# Minibinder design against Persicobacter alpha-ribazole phosphatase

The target is alpha-ribazole phosphatase from Persicobacter, or possibly one domain of it.

Target sequence: MKKITLIRHTTPKVEKGICYGQLDLPVASSFPQESASVREKLGEADFDLLYSSPLLRTKLLAEALFSPLEIVFSDSLKEFDFGIFEGKRWTDLPQELFDAWDADLLNFQFEQGECLKGFYHRVKELTGASAFQSAENIAIVTHAGVIRCLLAWAWDVEVEKIFQFDFPYGSVLEIKYWGPGKIQWKLL

Starting binder sequence: QKPKIKAKIIGGSVDKEEEKTILVLELENGSTVTIELYKDNKIIVKYNGEERTVQLDEPIEDLTLNEILELLGYKIDAKDNTIVSLT

The predicted pose of the binder on its target:
Amino acid sequence: MKKITLIRHTTPKVEKGICYGQLDLPVASSFPQESASVREKLGEADFDLLYSSPLLRTKLLAEALFSPLEIVFSDSLKEFDFGIFEGKRWTDLPQELFDAWDADLLNFQFEQGECLKGFYHRVKELTGASAFQSAENIAIVTHAGVIRCLLAWAWDVEVEKIFQFDFPYGSVLEIKYWGPGKIQWKLL
Amino acid sequence: QKPKIKAKIIGGSVDKEEEKTILVLELENGSTVTIELYKDNKIIVKYNGEERTVQLDEPIEDLTLNEILELLGYKIDAKDNTIVSLT
Repeated sequence: MKKITLIRHTTPKVEKGICYGQLDLPVASSFPQESASVREKLGEADFDLLYSSPLLRTKLLAEALFSPLEIVFSDSLKEFDFGIFEGKRWTDLPQELFDAWDADLLNFQFEQGECLKGFYHRVKELTGASAFQSAENIAIVTHAGVIRCLLAWAWDVEVEKIFQFDFPYGSVLEIKYWGPGKIQWKLL
Repeated sequence: QKPKIKAKIIGGSVDKEEEKTILVLELENGSTVTIELYKDNKIIVKYNGEERTVQLDEPIEDLTLNEILELLGYKIDAKDNTIVSLT
């Protein structure tokens, strides 16, 4: 049995309605209070492997939670890349983009960005690493999209079926993993 | 426009060998709904100390929380998006 604790970053400093994934946003002024809340959810948990996405909003939280312990930063844990649409207002994007995206959620390719299939593949690369496979109690500070991918991987279900699950800022998801499709999870 | 129940997943389990899936959801008012899915297309929902069961002839795919609750005879209050039990 492996325990995987997935932590979504705190509120970023960004205007409501802005499309972002890999855009490297700063954190909101509420960061100290949100970080303290995340620490409370974790309690006195002891982890043998610590990962974080390298984006500023995840890096700051990981350092607040775990410094001076060693954190392994991995590009595999970065959020979805919306490419040329990063930083644009969702309501300004053309309708034909949304129509094409809805028609093929898995393979729709964001220009200079990612598709869901490629995103899921790179996130899953972390699970193939020898350090990940040998660790028994892992913490990962990352993004909502990545958490959905890792839950889909653990559940052993199509990744496009998981995207209705909501993980608020500062949420902590604990997964107990016995193998693909044999899991228990709890939002702390 | 039909009301939508807002809920978040707060827990669950999957055992594909036993073909059993459990979802635990928290509603906006803090109460919980437990949904159990079995291999024989049986759905059990536990809410407010009550348990309701439906047996389907075919698998349910891509159902929302609202659709599952309505299949089980729950009614959703349009004004505050809360579950109202049907007789």

All structures and binding effects described here are computed, and none has been measured.

## Step 1: L23→I

The calculation is indifferent to the binder swap L23→I, so the starting design remains the reference, the best design so far. On the binder's second strand, L23 rests against the target's W155 and W185. Isoleucine, which branches closer to the backbone, reaches only W155, suggesting that the contact with W185 is dispensable.

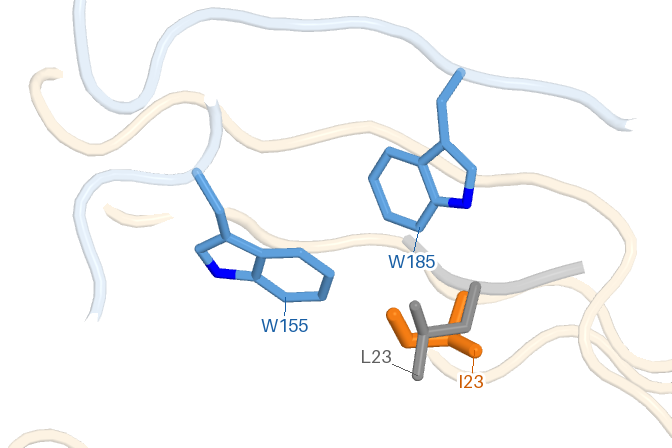
L23→I beside the target's W155 and W185, with the old side chain in gray, the new one in orange and target residues in blue. Only one of the repeated predictions is pictured each time, with dashes for its possible hydrogen bonds; the description keeps to bonds found in a majority of the models.

## Step 2: G12→N

G12→N is strongly disfavored by the calculation and is dropped. G12 lies in the binder's first strand and forms a backbone hydrogen bond with the target's W185. With asparagine there, no reliable bound arrangement emerges. Glycine has no side chain and allows unusual backbone angles, and either property may be what lets this strand lie against the target.

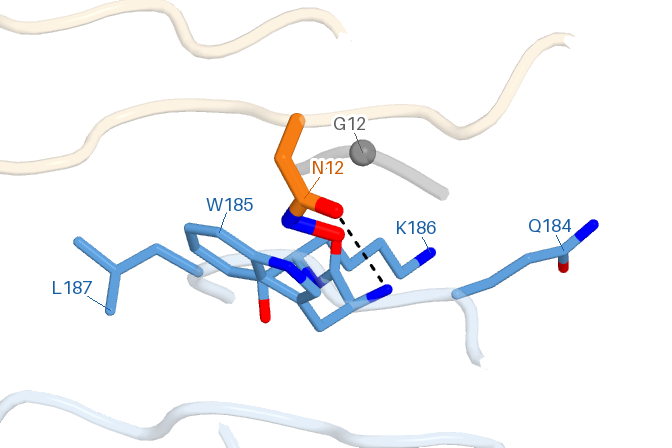
G12→N with the target's Q184, W185, K186 and L187.

## Step 3: G12→V, S13→V and E61→D

Together, G12→V, S13→V and E61→D are heavily disfavored, and the reference stands. Before the swaps, the binder's G12 bonds to the backbone of target W185, S13 leans on target Q184, and the loop residue E61 grazes target K161. Afterward the binder cannot be placed with confidence. Valine usually suits strands, but replacing the glycine could explain the loss, as in step 2. The other swaps cannot be judged separately.

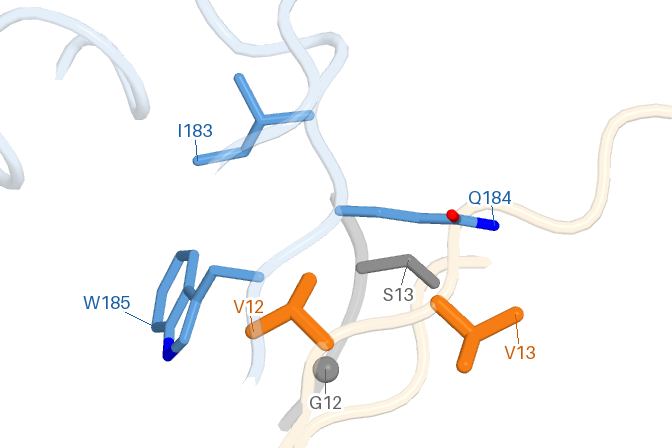
S13→V and G12→V with the target's I183, Q184 and W185.

## Step 4: G12→D, V14→I and D15→L

The calculation also comes down hard against G12→D, V14→I and D15→L, and none is kept. In the reference, binder V14 nestles among the target's W155, G181, I183 and W185 and bonds to the I183 backbone, while binder D15 lies against target K182. The variant has no dependable docked position. Every variant lacking G12 shares this result, so it says little about positions 14 and 15.

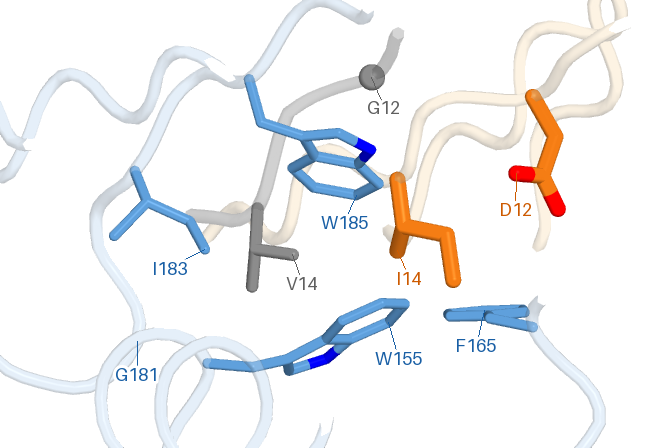
V14→I and G12→D, with the variant laid onto the earlier design's pose, beside the target's W155, F165, G181, I183 and W185.

## Step 5: L86→F

L86→F is favored by the calculation and becomes part of the new reference. Neither leucine nor phenylalanine at this loop position near the binder's C-terminus keeps a contact with the target, so the contacts do not explain the gain. The larger aromatic side chain may improve packing within the binder.

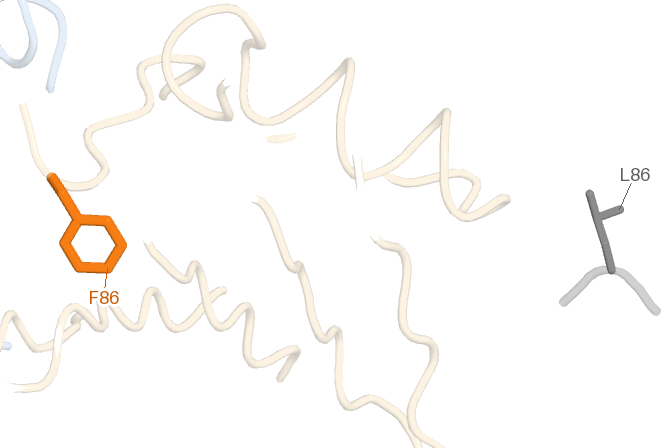
L86→F, with the old binder laid onto the new pose and no target residue near enough to draw.

## Step 6: T87→Q

T87→Q makes no appreciable difference to the calculation and is not adopted. The binder's terminal threonine brushes the target's D156, and the longer glutamine also skims V157 and E158. Elsewhere, binder D62 gains a salt bridge to target K161. These additions bring no net predicted benefit.

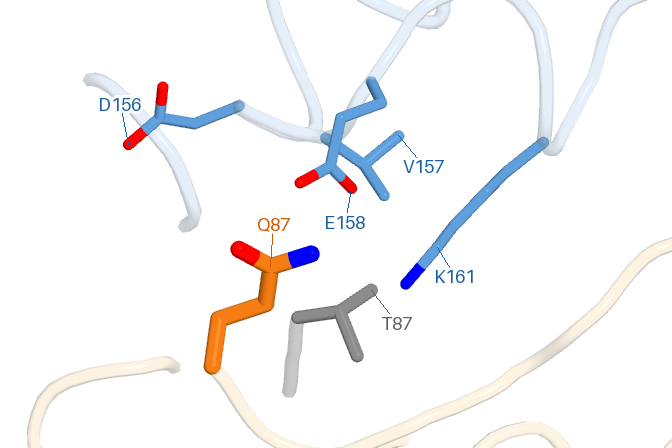
T87→Q with the target's D156, V157, E158 and K161.

## Step 7: D77→N

The calculation disfavors D77→N, so aspartate stays. The swap removes a negative charge from the binder's sixth strand while keeping nearly the same shape. Neither residue has a lasting contact with the target, which leaves the cause open. The carboxylate might help organize the binder locally.

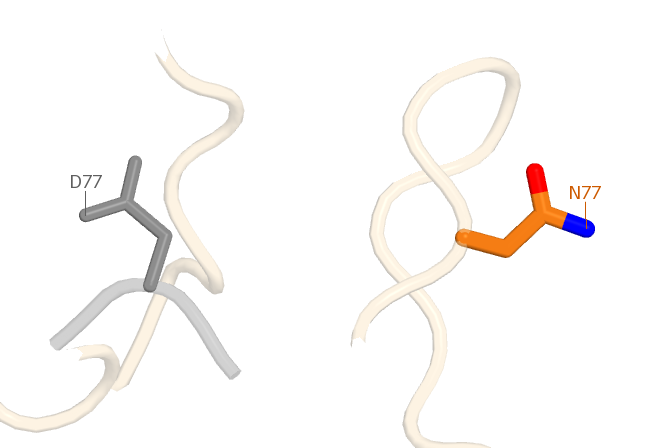
D77→N, with the old binder laid onto the new pose and no target residue within drawing range.

## Step 8: I9→L, V24→I and L65→I

The combination of I9→L, V24→I and L65→I is favored, and all three join L86→F in the reference. On the first strand, L9 lies against the target's F165 and W185 just as I9 did, an aliphatic side chain well suited to aromatic rings. Positions 24, in the second strand, and 65, in the first helix, make no sustained target contact before or after.

Other binder residues do change partners. D62 forms a salt bridge with target K161, S85 hydrogen-bonds to the same lysine, and D80 meets target F165, while T21 leaves target W155. Repacking may seat the binder's loops better, but no single swap can be credited.

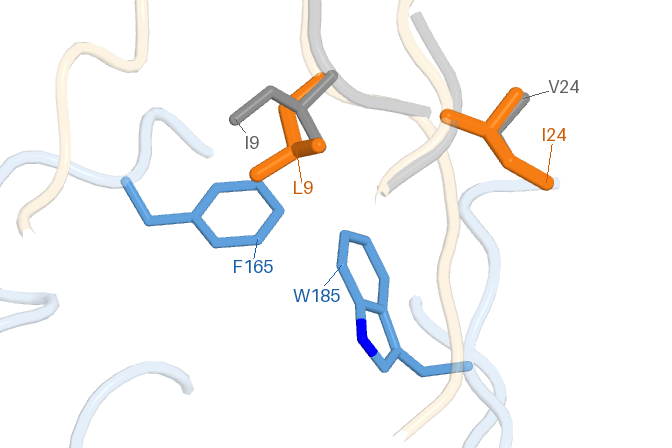
I9→L and V24→I with the target's F165 and W185.

## Step 9: T32→I, D77→N and T87→Q

Made together, T32→I, D77→N and T87→Q are sharply disfavored and are discarded. None of these positions, including 32 on the third strand, holds onto the target in either design, yet the binder sits differently. Its I10 gains contact with target L187, and its G11 and V14 with target W185. Meanwhile its K8 and K79 lose target D166, and its E17 loses the salt bridge to target K182. Step 7 makes D77→N a suspect, though this step cannot isolate it.

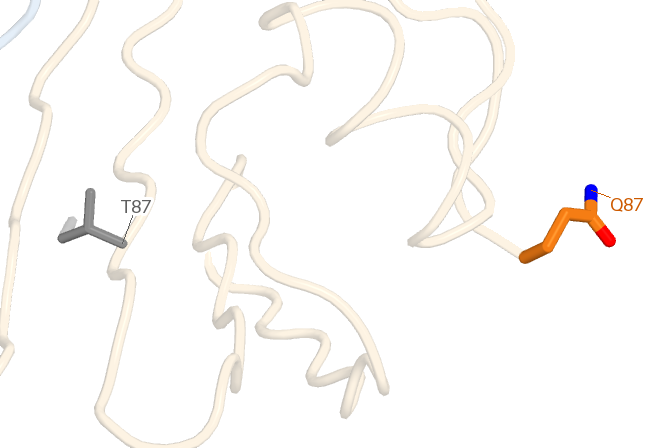
T87→Q, with the old binder laid onto the new pose and no target residue close enough to show.

## Step 10: T87→Q

On its own, T87→Q is neither favored nor disfavored, and the reference is unchanged. Neither terminal residue engages the target consistently, and binder S85 no longer rests against target K161. This swap alone therefore does not account for step 9.

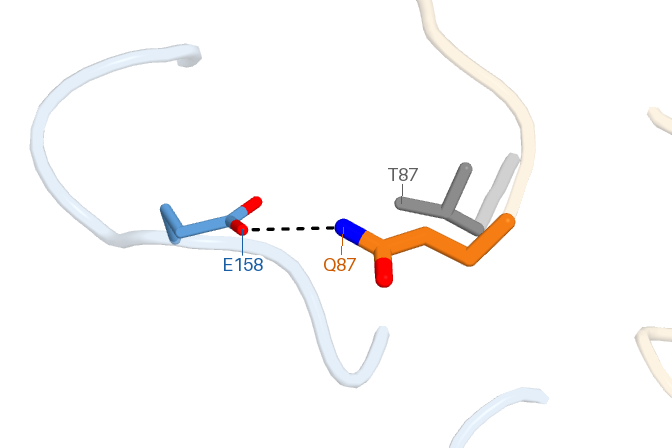
T87→Q with the target's E158.

## Step 11: L9→I, L23→F and I83→L

The calculation disfavors L9→I, L23→F and I83→L as a set, and they are left behind. Position 9 keeps the target's F165 and W185, and F23 adds target F165 to its contact with W155. In the loop, however, binder I83 lies against target K161 and bonds to its backbone, whereas L83 does neither. Binder D62 also loses K161, and binder K8 and K79 lose contacts with target D166. These losses plausibly outweigh the added aromatic contact, although the responsible swap is unknown.

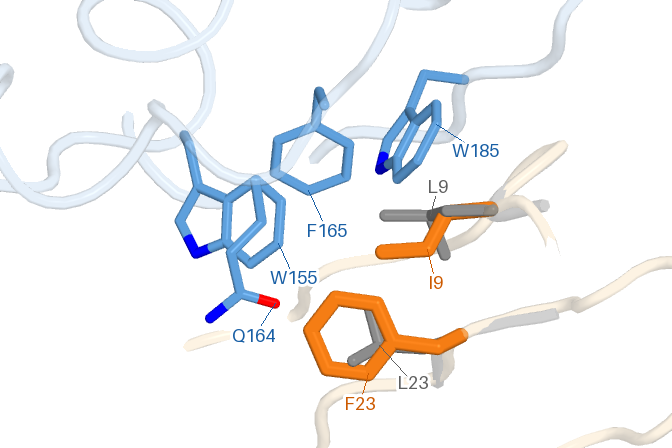
L9→I and L23→F with the target's W155, Q164, F165 and W185.

## Step 12: D77→N

Applied alone to the current reference, D77→N is strongly disfavored and again rejected. Position 77 still stays clear of the target, but the binder moves much as in step 9. Its K8 trades a hydrogen bond to the backbone of target D166 for contact with target L187, its G11 and V14 engage target W185, and its K79 loses the salt bridge to D166. This swap could thus suffice to explain step 9. One inference is that D77 positions the nearby loop carrying K79.

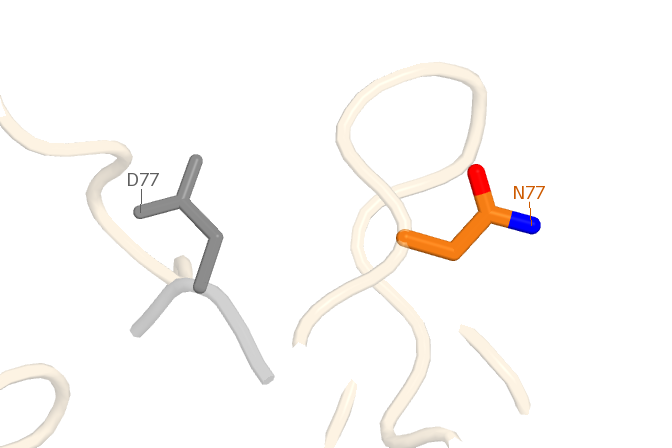
D77→N, shown with the old binder laid onto the new pose and no target residue near enough to include.

## Step 13: K8→R, K16→M and L23→I

K8→R, K16→M and L23→I are jointly disfavored by the calculation, so the reference holds. Binder K8 hydrogen-bonds to the backbone of target D166, while arginine only grazes target L187. The loop residue K16 makes a salt bridge and a hydrogen bond with target D156. Uncharged methionine loses these and keeps only the contacts with target G181. I23 still meets target W155, but binder D80 loses target F165 and binder S85 loses target K161. Since L23→I was neutral earlier, the lysine swaps are the likelier causes.

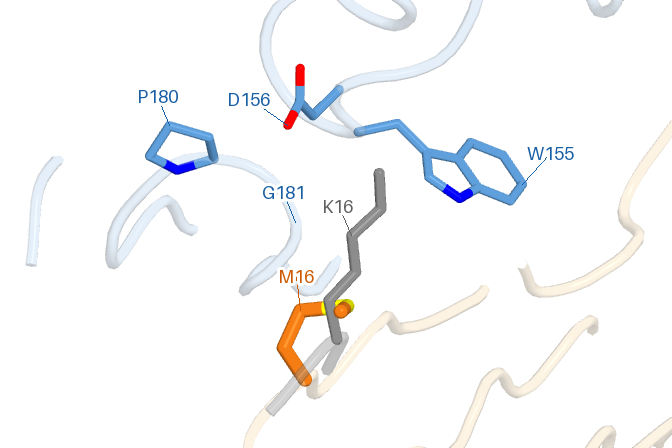
K16→M with the target's W155, D156, P180 and G181.

## Step 14: I10→V

With I10→V the calculation comes out about even, and isoleucine is retained. Both residues make the same backbone hydrogen bond from the first strand to the target's L187. That bond does not involve the side chain, and both residues suit a strand, which probably explains the tolerance.

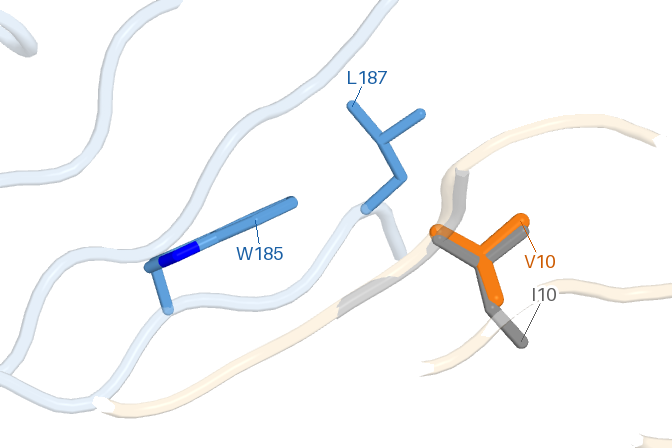
I10→V with the target's W185 and L187.

## Step 15: T82→E

T82→E is disfavored by a wide margin and is set aside. In the binder's loop, T82 sits against the target's I162, a contact that glutamate gives up. The binder repositions, with K8 and I10 meeting target L187 and G11 bonding to target W185. Its K8 and K79 lose contacts with target D166, and its E17 parts from target K182. A long, charged side chain is probably a poor match for the hydrophobic I162.

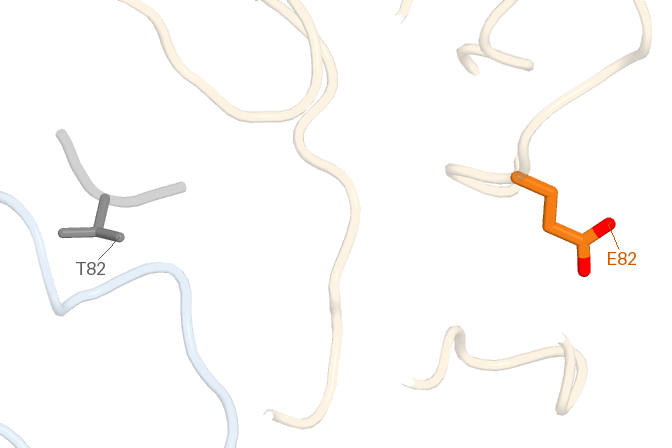
T82→E, with the old binder laid onto the new pose and no target residue close enough to appear.

## Step 16: E58→Q

The calculation shows no real preference over E58→Q, so the reference is kept. This binder loop position has no regular target partner in either form, and its charge appears to matter little.

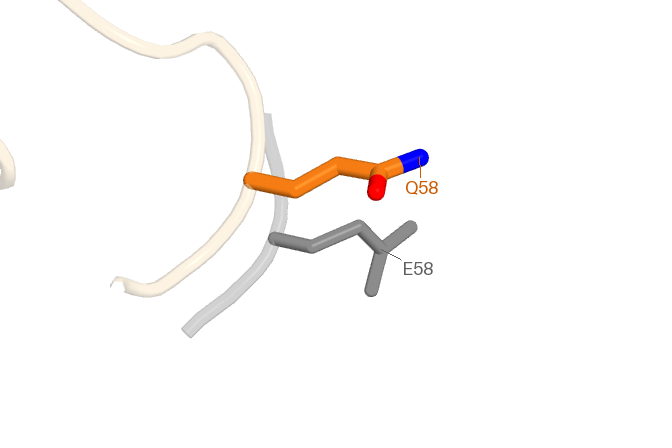
E58→Q, with no target residue near enough to draw.

## Step 17: S85→T

S85→T leaves the calculation essentially level and is not carried forward. The binder's loop serine touches and hydrogen-bonds to target K161. Threonine also has a hydroxyl but makes neither contact, so these interactions seem optional.

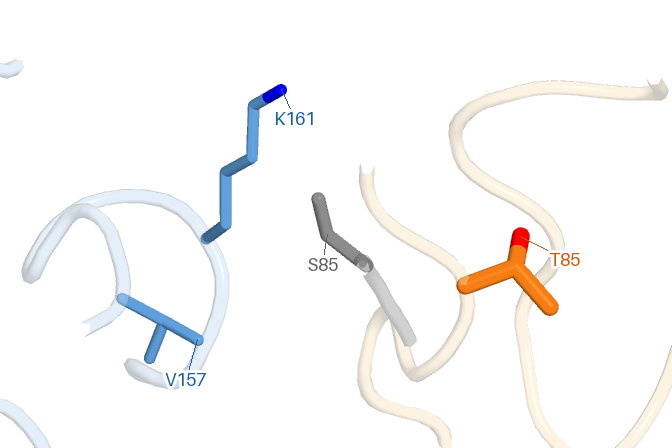
S85→T with the target's V157 and K161.

## Step 18: E17→K

The charge reversal E17→K is neither favored nor disfavored, and glutamate remains. It removes this binder loop's salt bridge to target K182. Binder S85 also lets go of target K161, while binder D80 gains contact with target D166. The bridge may contribute little, as is common for charge pairs exposed to water.

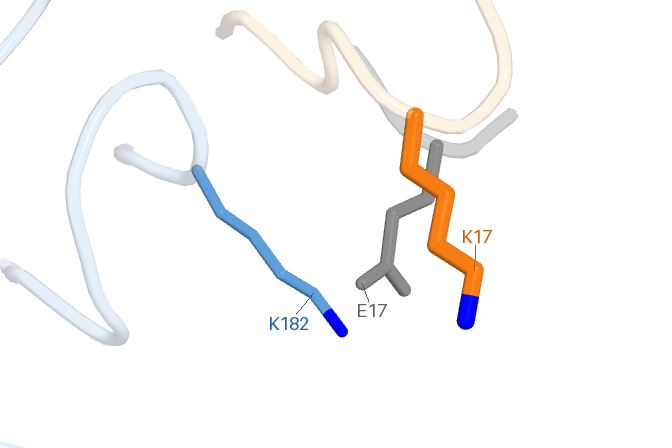
E17→K with the target's K182.

## The resulting design

The best design is the reference from step 8, carrying I9→L, V24→I, L65→I and L86→F. The calculation strongly favors it over the start, and its interface is predicted with confidence.

Final binder sequence: QKPKIKAKLIGGSVDKEEEKTILILELENGSTVTIELYKDNKIIVKYNGEERTVQLDEPIEDLTINEILELLGYKIDAKDNTIVSFT

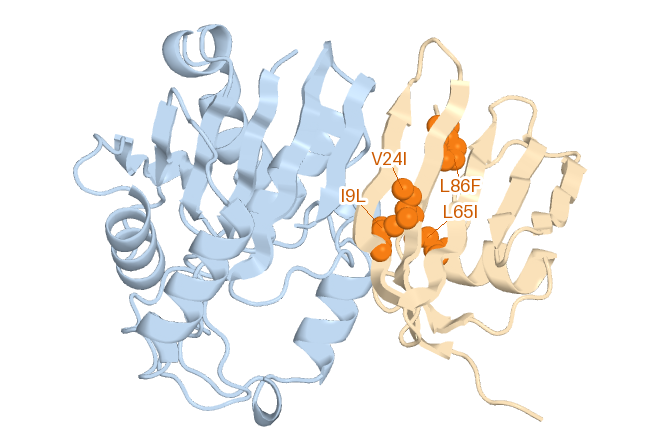
The whole final complex, with the target in pale blue, the binder in pale orange and side chains that differ from the start as orange spheres.

## What the predictions favor for this target

The predictions favor a binder strand paired with the target's C-terminal strand, with backbone bonds from binder positions 10, 12, 14 and 16 to target L187, W185, I183 and G181. Position 12 is best left as glycine. Aliphatic side chains at binder positions 9, 14 and 23 cover the target's aromatic W155, F165 and W185. Lysines at binder positions 8 and 16 reach target D166 and D156, though their value is inferred from a combined step.

The binder's later loop supplies the other main contacts: K79 pairs with target D166, the compact T82 meets target I162, and I83 lies along target K161. Residues without direct contact matter too, with phenylalanine favored at binder position 86 and aspartate at 77. Binder positions 10, 17, 58, 85 and 87 tolerate the swaps tried. The predictions argue against a side chain at 12, asparagine at 77 and glutamate at 82, and against gaining contacts along the strand at the expense of those with target D166.